Side-chain swaps in a nanobody against a sigma factor domain

The chemical problem at this site was how to cover aliphatic and aromatic side chains on several helices while accommodating the charged and polar residues beside them. The target was the RNA polymerase sigma factor 70 region 4 type 2 domain-containing protein of Paenibacillus larvae, and the binder was a nanobody. Every structure and binding effect described here is a computed estimate, presumably reasonable but never measured.

Target sequence: MEEQIRNDILHQAINQLKPKYRQIIIEFYFQEKPYKEIAQRLGLSQQALAQTLFRARKKLLHYFSKKWGRQTP

Starting nanobody: QVQLVETGGGLVQPGGSLRLSCTASGFNIRLYLITWYRQAPGKQRELVAVIFVLVGFINYTDSVRGRFTISRDNTKNMVYLQMNSLKPEDTAVYYCNVYGYGSWGQGTQVTVSS

In silico complex, binder last:
Amino acid sequence: MEEQIRNDILHQAINQLKPKYRQIIIEFYFQEKPYKEIAQRLGLSQQALAQTLFRARKKLLHYFSKKWGRQTP
Amino acid sequence: QVQLVETGGGLVQPGGSLRLSCTASGFNIRLYLITWYRQAPGKQRELVAVIFVLVGFINYTDSVRGRFTISRDNTKNMVYLQMNSLKPEDTAVYYCNVYGYGSWGQGTQVTVSS
């Protein structure tokens, strides 16, 4: 079971993702759902899901980096 | 359940190097923002370096940028801090932790003295 993240910067960055990116990040990395399960539910090939995950991580990095710069000394 | 144990501290001359290790158990380091902090005698604990493996984020406080390097070994669930060009002002107890987590380990002492 995934424990709730207490990191405010990470939580805020995840919440800025578009819903599909947020869902895929949570399901794959935090809930550890199988790749095939996620791809089947979304009607995607596994290759398309891999590309979507890559883009979702890049967006997460973008939001995280911006929030980190504002909130840390 | 969640534990981070710091090792690798010691006594070193100015200009020297040390590599600190942070061994994590009870959680996967790739999913969390892992930090190195330090605390010199009589001072507040200060952030030194941070790594978030999931997105490839790394950052440093200005006083160590270019001299310290944070990295990880996901298979060993470890985070490292390579400290080069050490100065007396780097003397402190160094701690690794999950950012925002309220429990601290014993830390590892780094002493830079001629």

Residues are numbered sequentially along each chain, not by an antibody scheme. In the starting model, the nanobody's CDR2 loop lay across target Leu10, Tyr29, Leu60, Leu61, Phe64, Ser65 and Trp68. CDR1 also reached Tyr29, Phe64 and Trp68, while CDR3 met Asn7, Ile9 and Trp68. Each candidate was made from the best design so far and compared with it.

1. Gly100→His, in CDR3, made no appreciable difference to predicted binding. The glycine had grazed target Arg6, and the histidine only brushed Asp8. The added ring apparently found little to hold, and the starting design was retained.

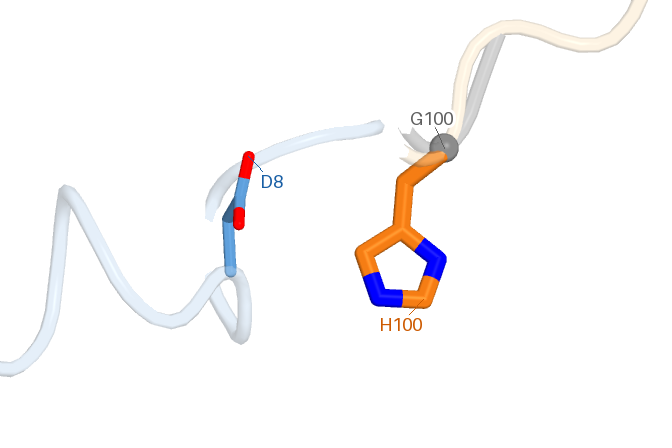
Gly100→His is shown near target Asp8, with the old side chain in gray, the new one in orange and target residues in blue. Throughout, dashed lines are the polar contacts of just the one model drawn; the text goes by what most predictions agree on, which may be fewer bonds.

2. Leu31→Asp, in CDR1, was expected to hurt. Leucine had rested against target Tyr29, whereas the aspartate variant could not be placed reliably on the target. A carboxylate is costly to strip of water and probably made a poor partner for the aromatic ring. Leucine stayed.

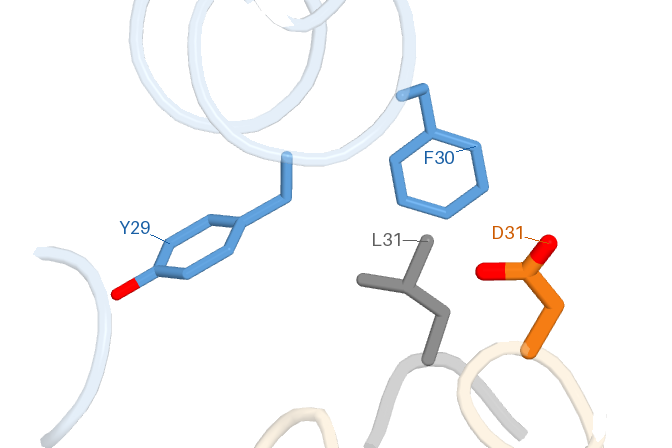
Leu31→Asp is shown with target Tyr29 and Phe30.

3. Leu33→Phe/Leu54→Ile gave a predicted loss and was dropped. Leu33 in CDR1 had lain against target Phe64 and Trp68, and Leu54 in CDR2 against Tyr29, but the new complex was too uncertain to interpret. Both swaps preserved hydrophobicity, so shape was the likelier problem, whether the larger ring at 33 or the branch nearer the backbone at 54.

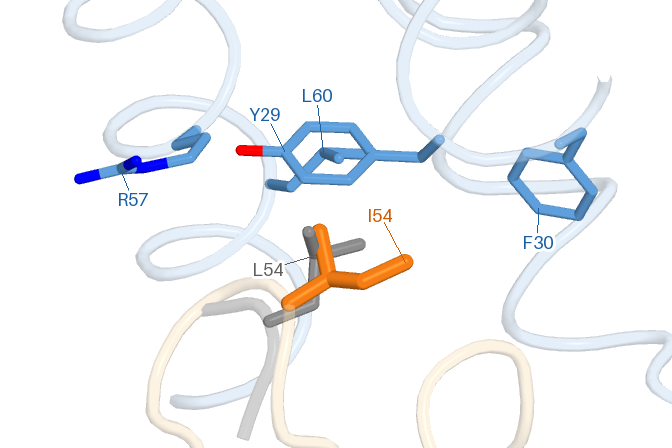
Leu54→Ile is shown with target Tyr29, Phe30, Arg57 and Leu60.

4. Leu54→Ile/Val55→His was also expected to hurt, and was set aside. These CDR2 neighbours had covered target Tyr29 and the Leu60–Leu61 pair, respectively, and no dependable binding geometry emerged without them. A polar imidazole may have suited the two leucines poorly, although the isoleucine could equally have been responsible.

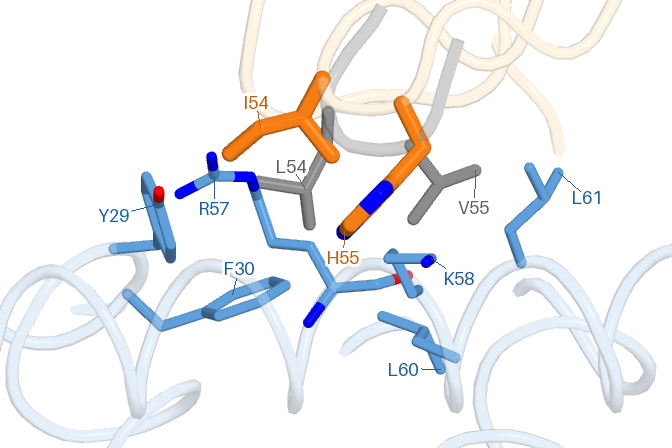
Leu54→Ile/Val55→His is laid onto the earlier design's pose, near target Tyr29, Arg57, Leu60 and Leu61.

5. A predicted loss followed Gly100→Glu, so glycine remained. The light touch on target Arg6 gave way to an uncertain placement of the whole nanobody. Since histidine had been tolerated here, size alone seemed an unlikely cause, and repulsion from the nearby target Asp8 was more plausible.

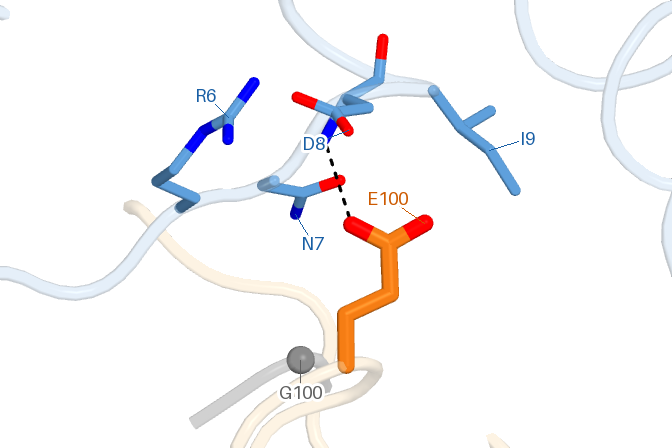
Gly100→Glu is shown with target Arg6, Asn7, Asp8 and Ile9.

6. Val50→Ile/Leu54→Met, both in CDR2, was expected to hurt and was not kept. Val50 had adjoined target Trp68, and Leu54 had met Tyr29; the variant had no well-defined position. An extra methyl group might have crowded the tryptophan, but its effect could not be separated from that of the flexible methionine.

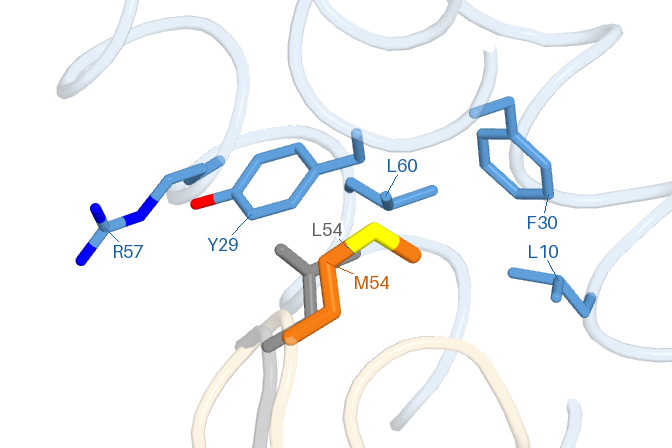
Leu54→Met is shown with target Leu10, Tyr29, Phe30, Arg57 and Leu60.

7. Phe57→Arg/Tyr99→Met was rejected with a predicted loss. Phe57 in CDR2 had spanned target Leu61, Phe64, Ser65 and Trp68, while Tyr99 in CDR3 had touched Asn7, Ile9 and Trp68. The model offered no trustworthy arrangement for their replacements. Removing both rings around Trp68, and bringing a charge onto a largely nonpolar surface, probably sacrificed too much packing.

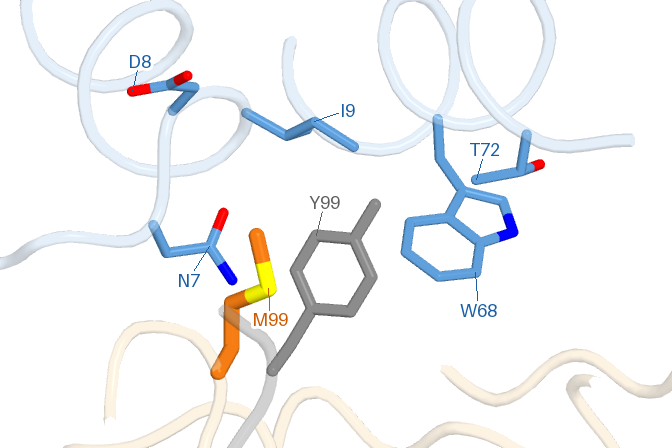
Tyr99→Met is laid onto the earlier design's pose, near target Asn7, Asp8, Ile9, Trp68 and Thr72.

8. Leu54→Ser was expected to hurt, leaving the starting design in place. Leucine had leaned on target Tyr29, and with serine the docking became doubtful. This swap isolated position 54 and suggested that a small hydroxyl-bearing side chain could not replace leucine's hydrocarbon surface.

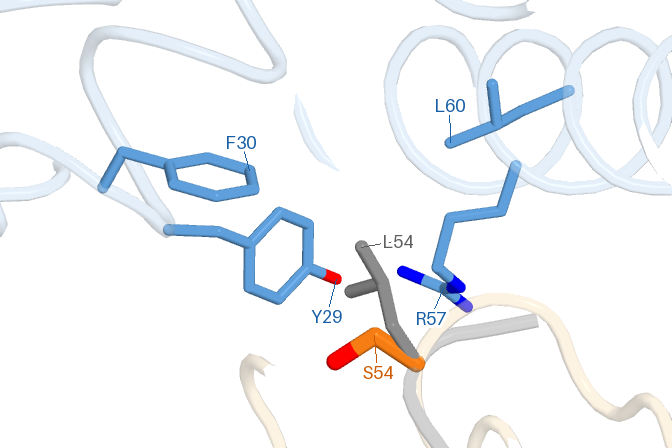
Leu54→Ser is laid onto the earlier design's pose, near target Tyr29, Phe30, Arg57 and Leu60.

9. Arg30→Val/Val55→Tyr brought a predicted loss and was discarded. Arg30 in CDR1 had made no lasting contact, whereas Val55 had sat against target Leu60 and Leu61. The variant's orientation was unresolved. A bulky tyrosine in the space occupied by valine was the more obvious suspect, though neither swap was tested alone.

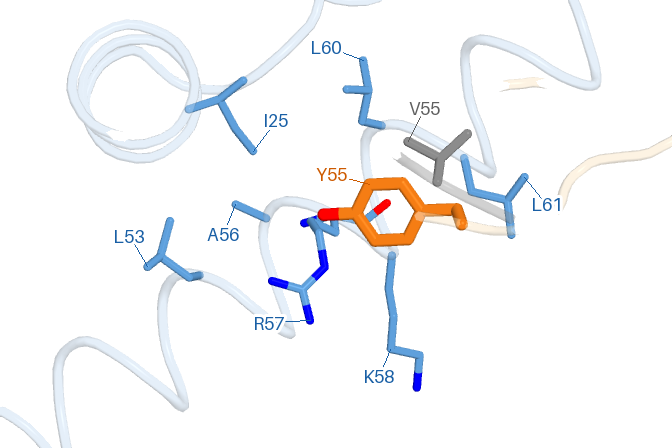
Val55→Tyr is laid onto the earlier design's pose, near target Arg57, Leu60 and Leu61.

10. Phe52→Val/Gly100→Gln produced a predicted gain and became the best design so far. Valine in CDR2 kept the phenylalanine's contacts with target Leu10 and Phe64, while glutamine gave up the glancing contact with Arg6 and found no steady partner. Elsewhere, nanobody Val2, Arg30 and Leu31 picked up target Met1, Tyr29 and Phe30, respectively; nanobody Asn59 left target Trp68, and Tyr99 left target Asn7. The smaller residue at 52 may have let the nanobody settle differently, but the credit belonged to the pair.

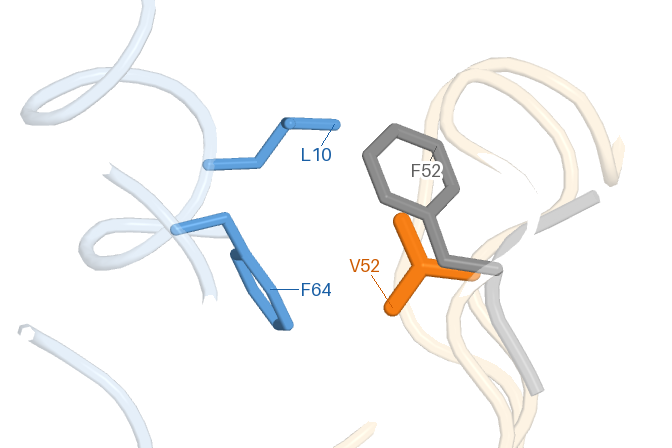
Phe52→Val is shown with target Leu10 and Phe64.

11. Leu54→Met/Gln100→Arg left predicted binding about where it was, and was not adopted. Leu54 had by now lain among target Leu10, Tyr29, Phe30 and Leu60, with a backbone hydrogen bond to Arg57. Methionine kept only the contacts with the aromatic residues, while arginine added a hydrogen bond to target Gln71. The two effects may have cancelled, or both may have been small.

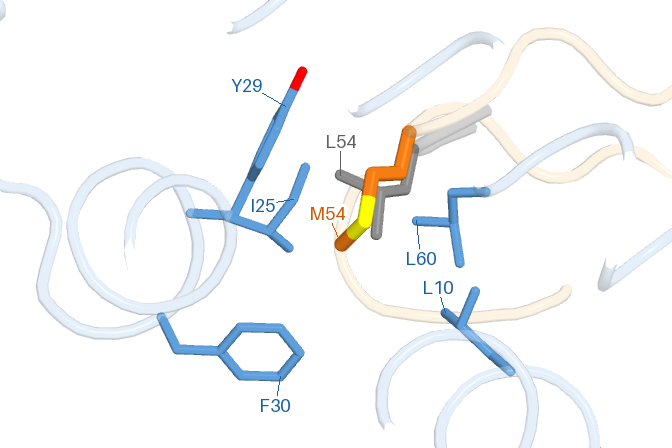
Leu54→Met is shown with target Leu10, Ile25, Tyr29, Phe30 and Leu60.

12. Arg30→Gln was expected neither to help nor to hurt. Arginine had rested on target Tyr29, and the shorter glutamine made no persistent contact. That CDR1 interaction therefore seemed dispensable, although arginine stayed in the design.

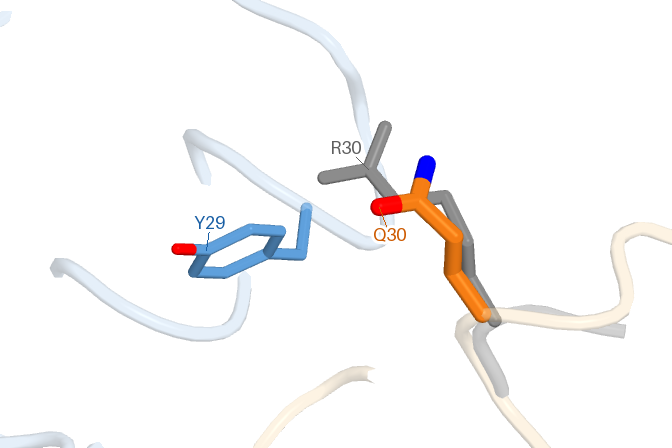
Arg30→Gln is shown with target Tyr29.

13. Gly26→Glu, in CDR1, was predicted to be neutral and was not carried forward. Neither residue engaged the target steadily. Unlike the acids tried at 31 and 100, this carboxylate presumably remained in water, clear of the interface.

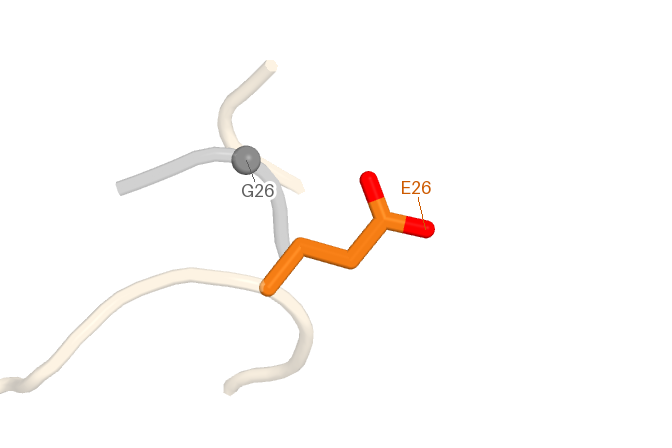
Gly26→Glu is shown, with no target residue close enough to be drawn.

14. Leu33→Val was expected to help greatly, and it joined the best design so far. Leucine had touched target Leu10, Phe64 and Trp68, whereas valine touched only Phe64. The contacts alone did not explain the gain. The shorter side chain may have relieved crowding, a reading consistent with the earlier loss when phenylalanine occupied this position in a paired swap.

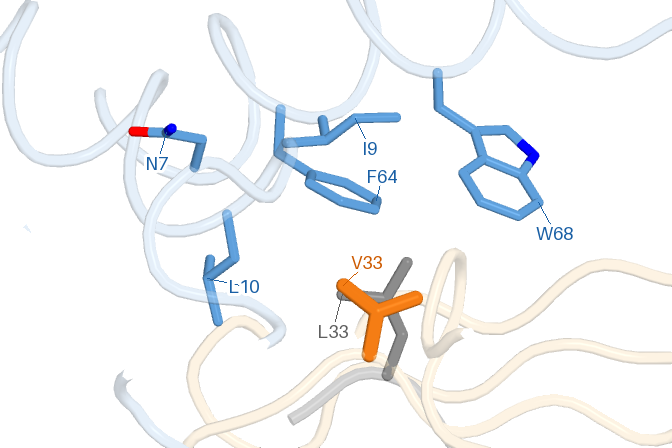
Leu33→Val is shown with target Asn7, Ile9, Leu10, Phe64 and Trp68.

15. Phe27→Trp, in CDR1, gave a predicted gain and was kept. Neither ring held a steady contact with the target. However, nanobody Leu31 gained a backbone hydrogen bond to target Arg6, Tyr32 moved from target Ile5 to Arg6, and Gln100 reached target Asp8, while Val98 lost target Ile5. The larger ring probably acted indirectly, altering how the nanobody's loops met the target's N-terminal segment.

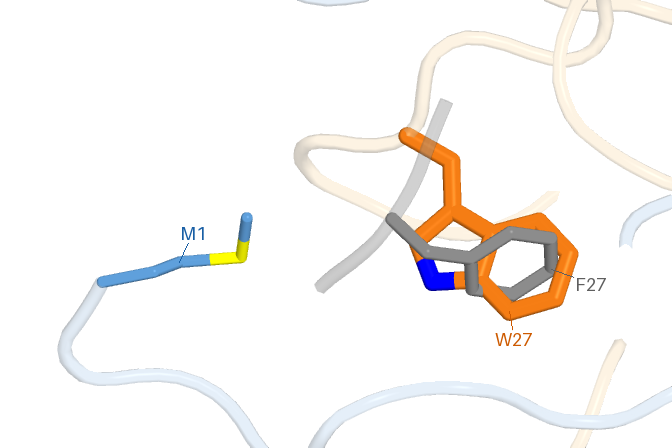
Phe27→Trp is shown with target Met1.

16. Leu54→Phe caused a large predicted loss, and leucine was retained. Phenylalanine preserved the contacts with target Tyr29 and Leu60 and the backbone hydrogen bond to Arg57, but lost Leu10. Farther away, nanobody Leu31 and Tyr32 lost their hold on target Arg6, and Tyr99 parted from target Ile9. The rigid ring apparently fitted badly enough to disturb other parts of the interface.

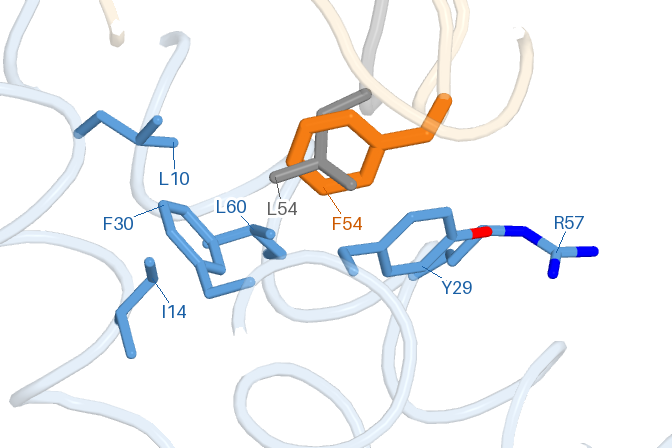
Leu54→Phe is shown with target Leu10, Ile14, Tyr29, Phe30, Arg57 and Leu60.

The best design overall was candidate 15, carrying Phe27→Trp/Leu33→Val/Phe52→Val/Gly100→Gln. It was predicted to bind far better than the starting nanobody, and its interface was modelled with confidence.

Final nanobody: QVQLVETGGGLVQPGGSLRLSCTASGWNIRLYVITWYRQAPGKQRELVAVIVVLVGFINYTDSVRGRFTISRDNTKNMVYLQMNSLKPEDTAVYYCNVYQYGSWGQGTQVTVSS

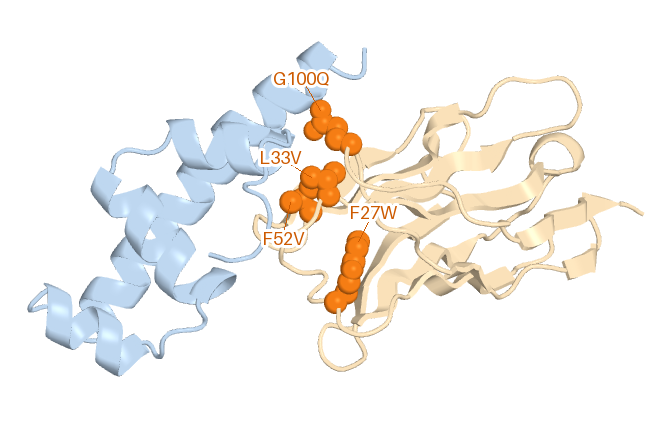
The whole final complex is shown with the target in pale blue, the binder in pale orange and the side chains that differ from the start as orange spheres.

For this target, the predictions favored a hydrophobic surface of carefully sized side chains. On the nanobody, that meant valines at 33 and 52 against target Phe64, Val55 against Leu60 and Leu61, and leucines at 31 and 54 around Tyr29. Nanobody Phe57 and Tyr99 flanked target Trp68, supported by Leu47 and Val50, although the two rings were tested only together. At the polar edge, nanobody Leu31, Gln100 and Tyr101 made hydrogen bonds with target Arg6, the Ile9 backbone and the Asn7 backbone, respectively, and tryptophan at 27 seemed to help indirectly.

The predictions disfavored acids at nanobody positions 31 and 100, and both serine and phenylalanine at 54. Less certainly, because the evidence came from paired swaps, they argued against rings at 33 and 55. Overall, they favored moderate aliphatic side chains at the centre, aromatic cover for target Trp68, and hydrogen-bonding partners along the target's N-terminal loop.